Reshaping a minibinder against an AbiEii/AbiGii family nucleotidyl transferase

A phenylalanine at the end of a methionine-rich loop was the landmark of this site, with a tyrosine, an arginine and an aspartate nearby. The target was a nucleotidyl transferase of the AbiEii/AbiGii toxin family from Pseudomonadota, and the binder was a 65-residue miniprotein that faced it mainly with a β-sheet. All structures and binding effects described here came from calculation rather than experiment.

Target sequence: MKIIRPYAADDYPDFFEDPDTSVIVLSARRTFWEKATALHAEAHRPAESQTPQYFSRHYYDLAMLLDTDEGNAAATDFDLLAQVAQHKTAFFRSGWASYDTAKPGSLRLMPDEARIKDLRADYRAMAPMMFDENPPSFDKLLAKIAVLQEAINR

Starting binder: GATIRLLKNNDDFRLYEIEGDNFKLRIVFPKDSKKAYVHSRIYYKGGVLTSFFESDKVLDDDDLQ

The predicted pose of the binder on its target:
């Protein structure tokens, strides 16, 4: 059986060991800022660049983490944010992603207005894949994320 | 050990669920992509963690039969 590893798998050990299968699961606090910095990059995406398939997952994951103790603890750990942003700058050499501004005061979690329709449609396409049988609407996710963005940038 | 089930197979994707003692994974193989997407749920003492992330590693559909 082939091993499934996320693209950052070398940074995280396997948590589900089985002779034929290894799966890597990121820590909740690291995942929080991985998702937040992905949203930051998306907020800076050039108009001609296409949002990747299922990118709306990041909005869902971040919003769900805000319902957990680990996510709320992560939300004030700005040293971890800086670490994640620095790592992404080193591995993603795209000037448009603006990871050097992914810090308190200038973090962008909300997508450009022009992209919301496409992100909402992408989210609807994801719904059959989710564990949650009644996931919140994309607009409810954005409402939670807007509150977080305001709190981080105060 | 872990159990593997095929939950959905439609024109857009195949969806598997892998269930072990402390976790569930859903692995999506979109029909229009060579990438797999993994949505995890981990049960631990203090609750449940979920995430949805992309995997570069190919899990062959035949390996999940």
């Amino acid at each position: 059986m082939k091993i499934i590893r996320p693209y950052a798998a070398d940074d995280y050990p396997d948590f589900f060991e089985d002779p034929d299968t290894s799966v890597i699961v990121l820590s909740a606090r690291r995942t929080f800022w991985e998702k937040a910095t992905a949203l930051h990059a998306e907020a800076h995406r050039p108009a001609e660049s296409q949002t990747p398939q299922y990118f709306s997952r990041h909005y869902y994951d971040l919003a769900m983490l805000l319902d957990t103790d680990e996510g709320n603890a992560a939300a004030t750990d700005f040293d971890l944010l800086a670490q994640v942003a620095q790592h992404k700058t080193a591995f993603f050499r795209s000037g448009w992603a603006s990871y050097d501004t992914a810090k308190p005061g200038s973090l962008r979690l909300m997508p450009d207005e022009a992209r919301i329709k496409d992100l909402r449609a992408d989210y609807r396409a994801m719904a059959p894949m989710m564990f949650d049988e009644n996931p919140p609407s994309f607009d409810k996710l954005l409402a939670k994320i807007a509150v977080l963005q305001e709190a981080i940038n105060r | 050990g872990a159990t593997i089930r095929l939950l959905k197979n439609n024109d857009d994707f195949r969806l598997y669920e892998i269930e072990g003692d402390n976790f569930k994974l859903r692995i999506v193989f979109p029909k229009d992509s060579k990438k797999a997407y993994v949505h995890s749920r981990i049960y631990y003492k203090g609750g449940v963690l979920t995430s949805f992330f992309e995997s570069d590693k190919v899990l062959d559909d035949d390996d999940l039969q």

Every mutation was in the binder. Each mutant was built on, and compared with, the best design so far, called the baseline.

Mutant 1. Phe52Leu replaced a fifth-strand residue that lay against the target's Arg57 and hydrogen-bonded through its backbone to Lys35 and Asp61. Predicted affinity decreased, and the mutation was dropped. No reliable binding mode emerged. Leucine has the same backbone groups, so the flat ring may have been what held this stretch in place.

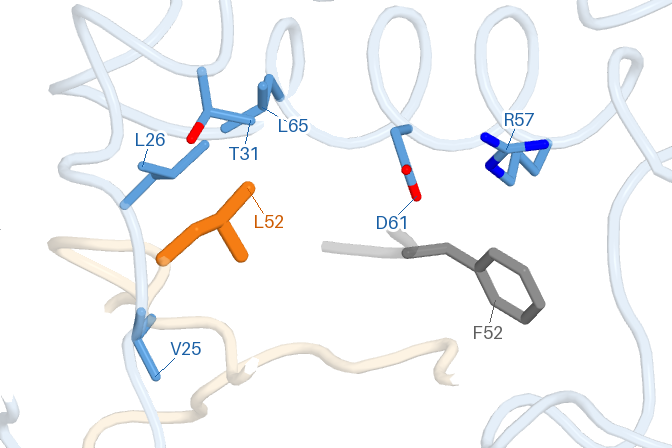
Phe52Leu overlaid on the earlier pose near target Thr31, Arg57 and Asp61, with the old side chain gray, the new one orange and target residues blue. Dashes in these pictures mark polar contacts in a single prediction; the description keeps to bonds found in a majority of the models.

Mutant 2. Lys24Met, Arg41Ile, Leu49Val and Ser55Asp came together. Lys24 and Arg41 had rested on the target's Phe131, Leu49 had touched its Ala28, and Ser55 had bonded to the backbone of its Arg5. The mutant ranked lower and was set aside. It could not be placed with confidence, leaving no way to tell which mutation did the harm.

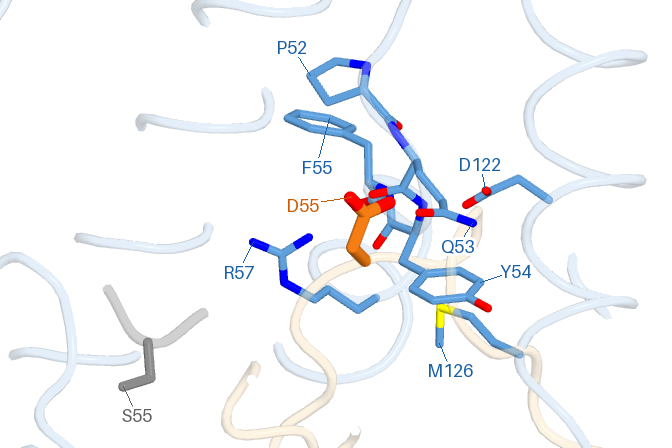
Ser55Asp overlaid on the earlier pose, with target Gln53, Tyr54 and Arg57.

Mutant 3. Glu54Tyr removed a fifth-strand glutamate that formed a salt bridge with the target's Arg57 and touched its Tyr7. Predicted affinity was essentially unchanged, so the baseline stood. In a shifted pose, the new ring lay against Arg57, perhaps making up for the lost charge pair.

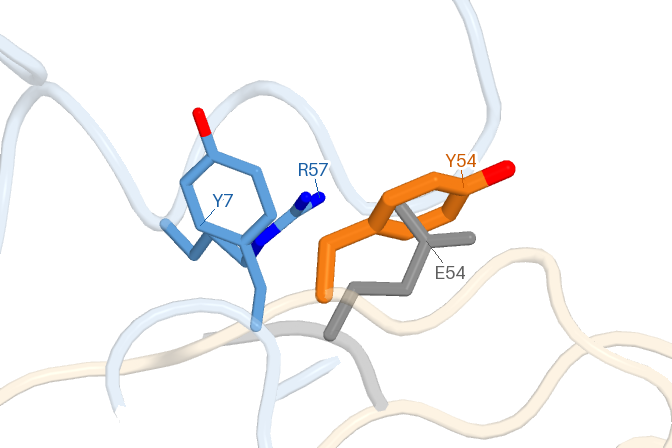
Glu54Tyr with target Tyr7 and Arg57.

Mutant 4. Phe52Gln put a polar amide where the ring had met the target's Arg57. This scored below the baseline and was not kept. As with leucine, the complex was poorly defined, suggesting that neither a flexible polar chain nor a smaller hydrophobe could stand in for the ring.

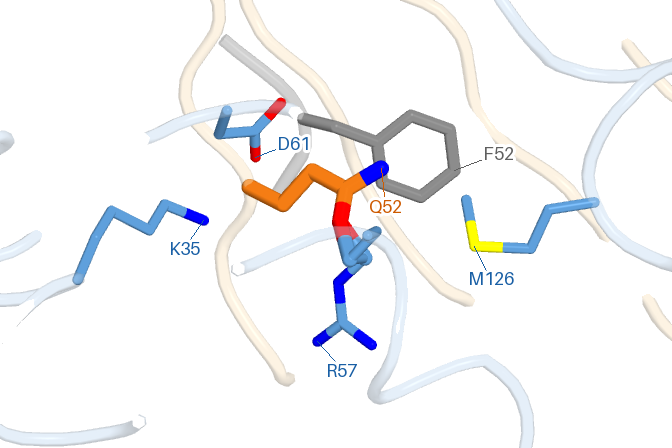
Phe52Gln with target Lys35, Arg57, Asp61 and Met126.

Mutant 5. Ser51Leu enlarged the neighbouring residue, which had only grazed the target's Thr31 and Asp61. Predicted affinity increased, and this became the baseline. The leucine settled against both residues and reached Leu65, probably filling space between the target's helices that serine had left empty. The binder's His39 also gained contact with target Tyr60.

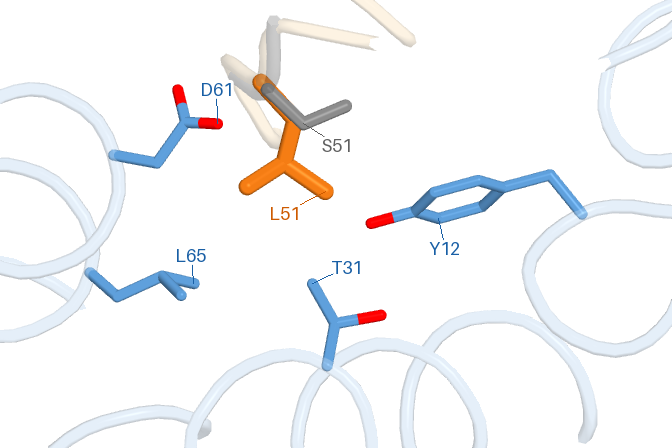
Ser51Leu with target Thr31, Asp61 and Leu65.

Mutant 6. Phe23Leu and Asp56Ser changed a third-strand residue lying on the target's Phe16 and a fifth-strand residue brushing its Tyr7. The pair ranked level with the baseline and was left behind. Leu23 still met Phe16, and Ser56 hydrogen-bonded to target Asp11, but the binder's His39 lost its bond to the backbone of target Met129. Gains and losses may have cancelled.

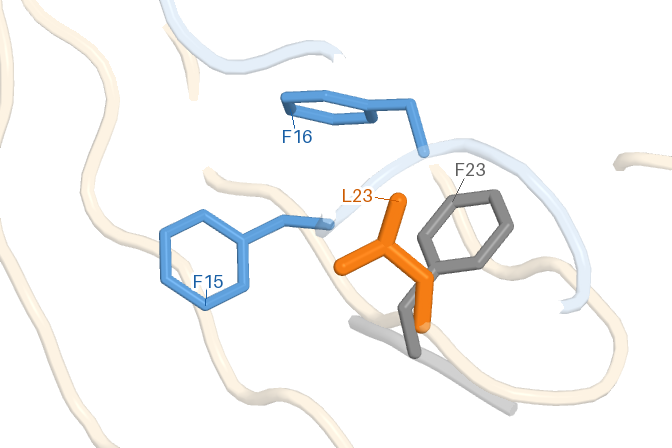
Phe23Leu with target Phe15 and Phe16.

Mutant 7. His39Gln altered a fourth-strand residue that touched the target's Tyr60, Met130 and Phe131 and bonded to the backbone at Met129 and Phe131. The ranking hardly moved, and histidine stayed. Although the pose shifted, glutamine kept all of these partners except Tyr60, apparently because its amide could do the same hydrogen-bonding job.

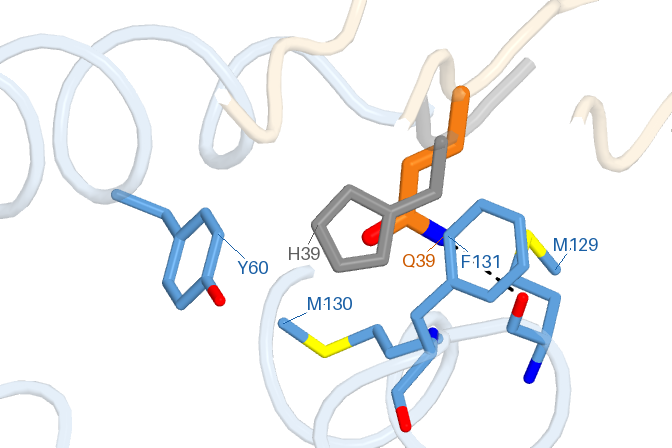
His39Gln with target Tyr60, Met129, Met130 and Phe131.

Mutant 8. Leu51Pro exchanged the leucine resting on the target's Thr31, Asp61 and Leu65. Predicted affinity fell, so leucine was retained. Proline scarcely reached Thr31 and Asp61, the binder moved, and its His39 lost its bonds to the target backbone. Proline's short reach and its poor fit in a β-strand could both have contributed.

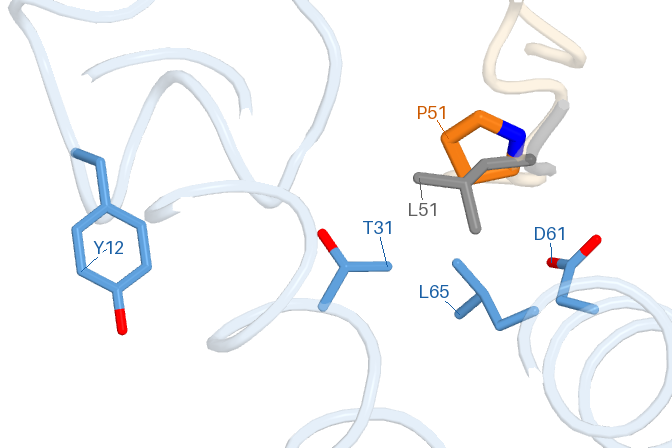
Leu51Pro with target Thr31, Asp61 and Leu65.

Mutant 9. Val58Trp put a large ring in the binder's helix, where valine had no consistent target contact. It scored on a par with the baseline and was not adopted. The tryptophan found the target's Tyr7, but an extra contact at this edge seemed to count for little.

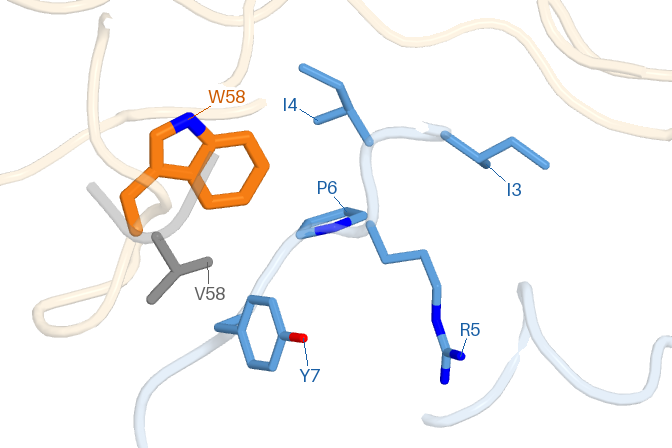
Val58Trp beside the target segment from Ile3 to Tyr7.

Mutant 10. Lys8Glu reversed the charge of a first-strand residue that had no lasting hold on the target. The mutant ranked higher and took over as the baseline. Glu8 only skimmed the target's Pro128, so direct contacts did not explain the gain. A longer-range electrostatic effect was one possibility.

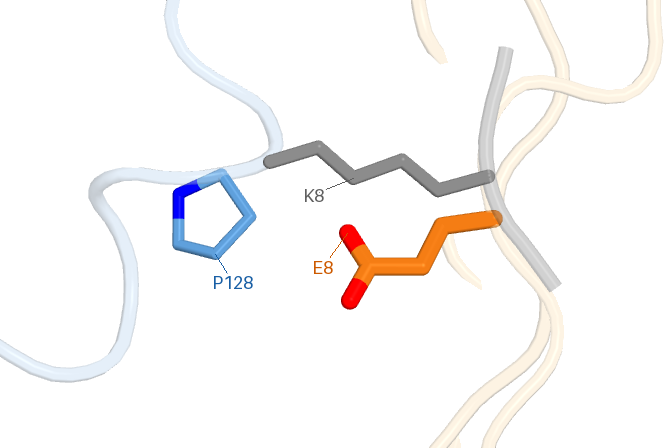
Lys8Glu with target Pro128.

Mutant 11. Phe53Met and Ser55Thr both lay in the fifth strand, where Phe53 now sat among the target's Tyr12, Phe15 and Phe16, and Ser55 grazed its Tyr7. Predicted affinity decreased, and the pair was discarded. Met53 kept only Tyr12, while Thr55 behaved much like serine. Thinner aromatic packing may have been costly in this pose, though neither mutation was tested alone.

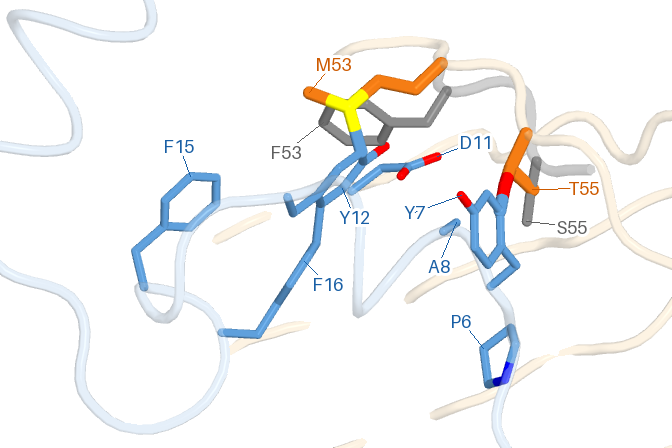
Phe53Met and Ser55Thr with target Tyr7, Tyr12, Phe15 and Phe16.

Mutant 12. Arg26Glu, Leu49Ala, Phe52Tyr and Asp56Val were combined. On the target, Arg26 had covered Met129 to Phe131, Leu49 had touched Phe15 and Ala28, and Asp56 had brushed Tyr7. Phe52 had been enclosed by the target's Arg57, Tyr60, Asp61, Met126, Met129 and Met130. The mutant scored far below the baseline and was rejected. No dependable pose was found. A hydroxyl in that snug pocket or a carboxylate against the hydrophobic loop could have been unfavorable, but the effects could not be separated.

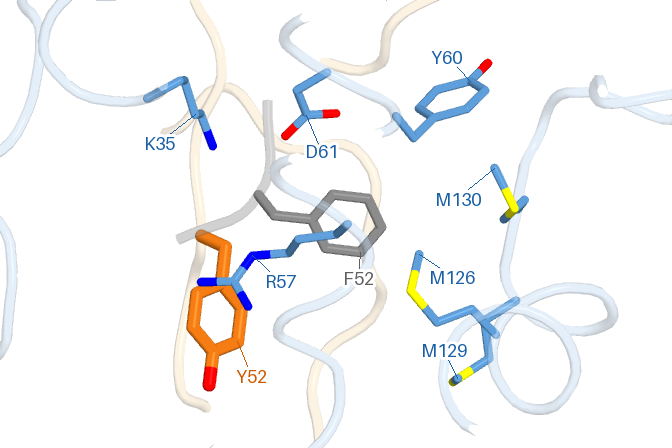
Phe52Tyr with target Arg57, Tyr60, Asp61, Met126, Met129 and Met130.

Mutant 13. Glu17Met, Lys24Tyr, Leu25Lys and Glu54Asp spanned three strands. Glu17 had grazed the target's Phe131 and Lys24 had lain on it, while Leu25 met target Phe16 and Glu54 paired with target Arg57. Predicted affinity dropped sharply, and the baseline held. The binding mode was again unresolved. Putting a charge in place of the hydrophobic Leu25 was one plausible cause among several.

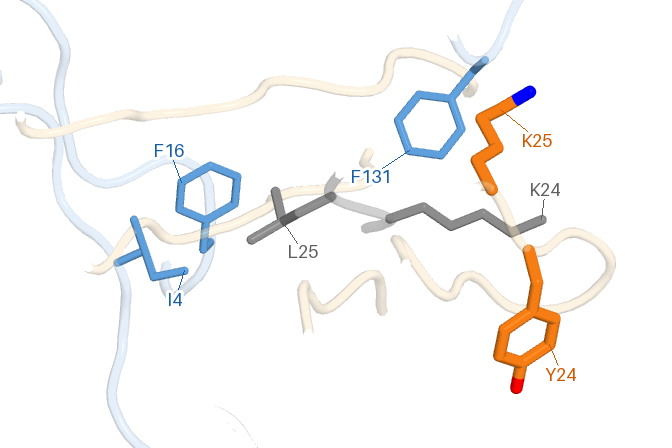
Leu25Lys and Lys24Tyr overlaid on the earlier pose, with target Ile4, Phe16 and Phe131.

Mutant 14. Leu51Ser restored the original residue where leucine was touching the target's Phe15, Thr31, Asp61 and Leu65. It ranked lower, and leucine remained. Serine gave up those partners and met only target Tyr12, supporting the idea that this position needed nonpolar bulk.

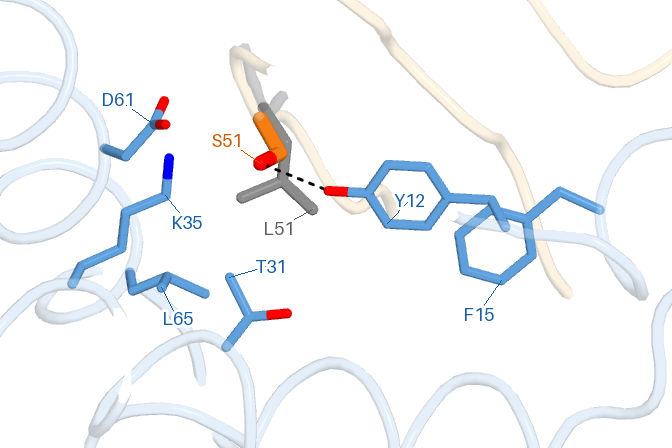
Leu51Ser with target Tyr12, Phe15, Thr31, Asp61 and Leu65.

Mutant 15. Val28Phe, Ser55Thr, Asp60Met and Asp63Phe arrived together. Val28, in the third strand, had touched the target's Met129, and Ser55 had grazed its Tyr7. In the binder's helix, Asp60 had no regular partner and Asp63 just reached target Lys2. Predicted affinity rose, and all four were carried forward. The pose shifted, with Phe28 spanning the target's Tyr54, Pro128 and Met129 and the binder's Pro30 also meeting Tyr54. The other new side chains made no persistent contact, so the ring was a likely contributor, although it was never tested alone.

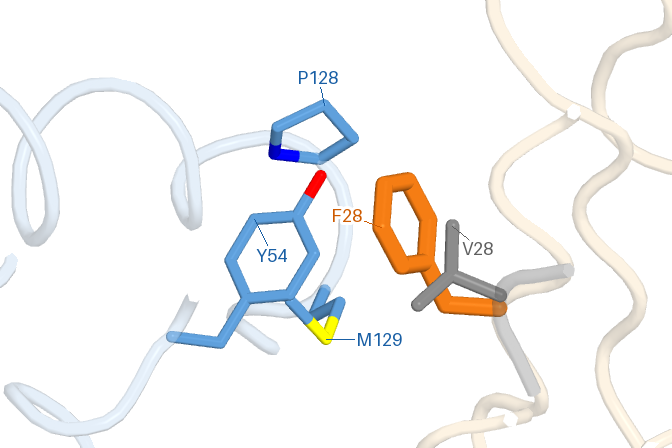
Val28Phe with target Tyr54, Pro128 and Met129.

Mutant 16. Tyr37Trp enlarged a fourth-strand ring lying against the target's Tyr54 and Arg57. There was no appreciable change in rank, and tyrosine was kept. Tryptophan met the same partners, suggesting that either aromatic face was adequate.

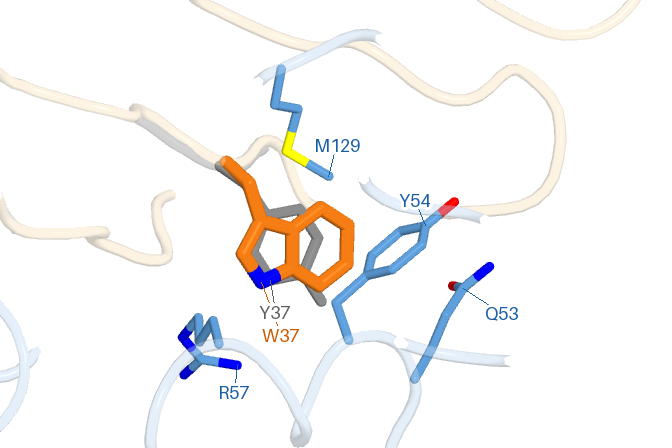
Tyr37Trp with target Gln53, Tyr54, Arg57 and Met129.

Mutant 17. Arg26Leu was paired with Phe53Met. Arg26 had stretched over the target's Met129, Met130 and Phe131 and bonded to the Met130 backbone, while Phe53 by now touched only target Tyr12. This mutant scored above the baseline and replaced it. In a shifted pose, Leu26 kept the loop packing without the hydrogen bond, and Met53 lightly touched target Ile3 and Ile4. A nonpolar residue may have suited the loop better, and Phe53 had less to lose than in mutant 11, but credit belonged to the pair.

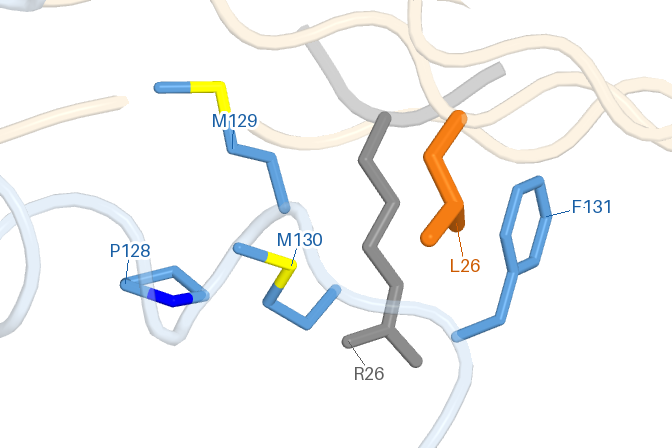
Arg26Leu with target Pro128, Met129, Met130 and Phe131.

Mutant 18. Arg14Lys, Leu26Arg, Ser40Asn and Leu51Thr were made at once. Arg14 had no stable contact, Ser40 grazed the target's Phe131, Leu26 lay on its Met129 to Phe131, and Leu51 rested on its Thr31 and Asp61. Predicted affinity declined, and none was kept. Arg26 bonded to the target backbone at Pro128 and Met130, Thr51 made only faint contact, and Lys14 and Asn40 behaved like their predecessors. Losing the two leucines was a plausible explanation, though not an isolated one.

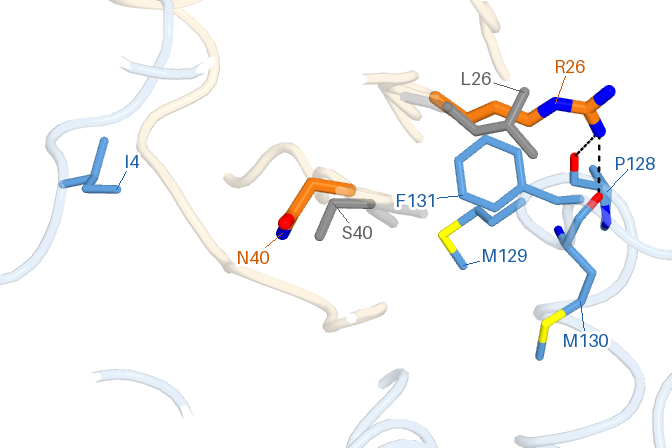
Leu26Arg and Ser40Asn with target Pro128, Met129, Met130 and Phe131.

Mutant 17 was therefore the best design, ranking far above the start with a confidently predicted interface. It carried Lys8Glu, Arg26Leu, Val28Phe, Ser51Leu, Phe53Met, Ser55Thr, Asp60Met and Asp63Phe.

Final binder: GATIRLLENNDDFRLYEIEGDNFKLLIFFPKDSKKAYVHSRIYYKGGVLTLFMETDKVLMDDFLQ

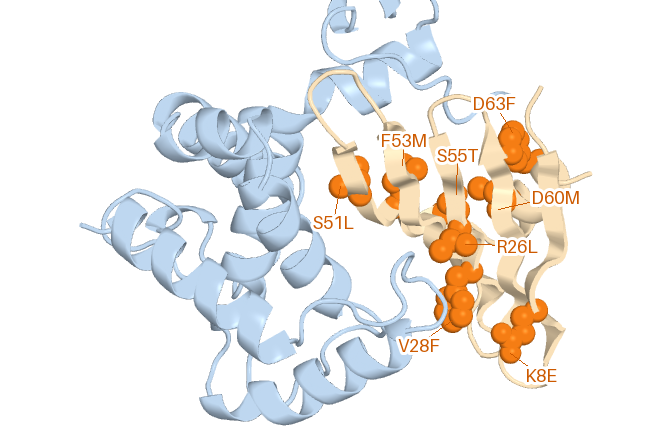
The final complex, with the target pale blue, the binder pale orange and side chains that differ from the start as orange spheres.

Overall, the predictions favored hydrophobic cover for the target's loop from Pro128 to Phe131 and for the helical surface beside it. They favored phenylalanine at binder position 52, in the pocket around target Arg57, Tyr60 and the methionines, and leucine at 51 against target Thr31 and Asp61. Leucine at 26 and phenylalanine at 28 suited the loop, although each arrived with other mutations, and glutamate outranked lysine at 8 for unclear reasons. There was latitude at binder position 37 (tyrosine or tryptophan), 39 (histidine or glutamine, bonding to the loop backbone) and 54 (glutamate or tyrosine, facing target Arg57). The predictions argued against replacing the binder's Phe52 or putting serine or proline at 51, and gave little reward for added bulk at the edge near target Tyr7.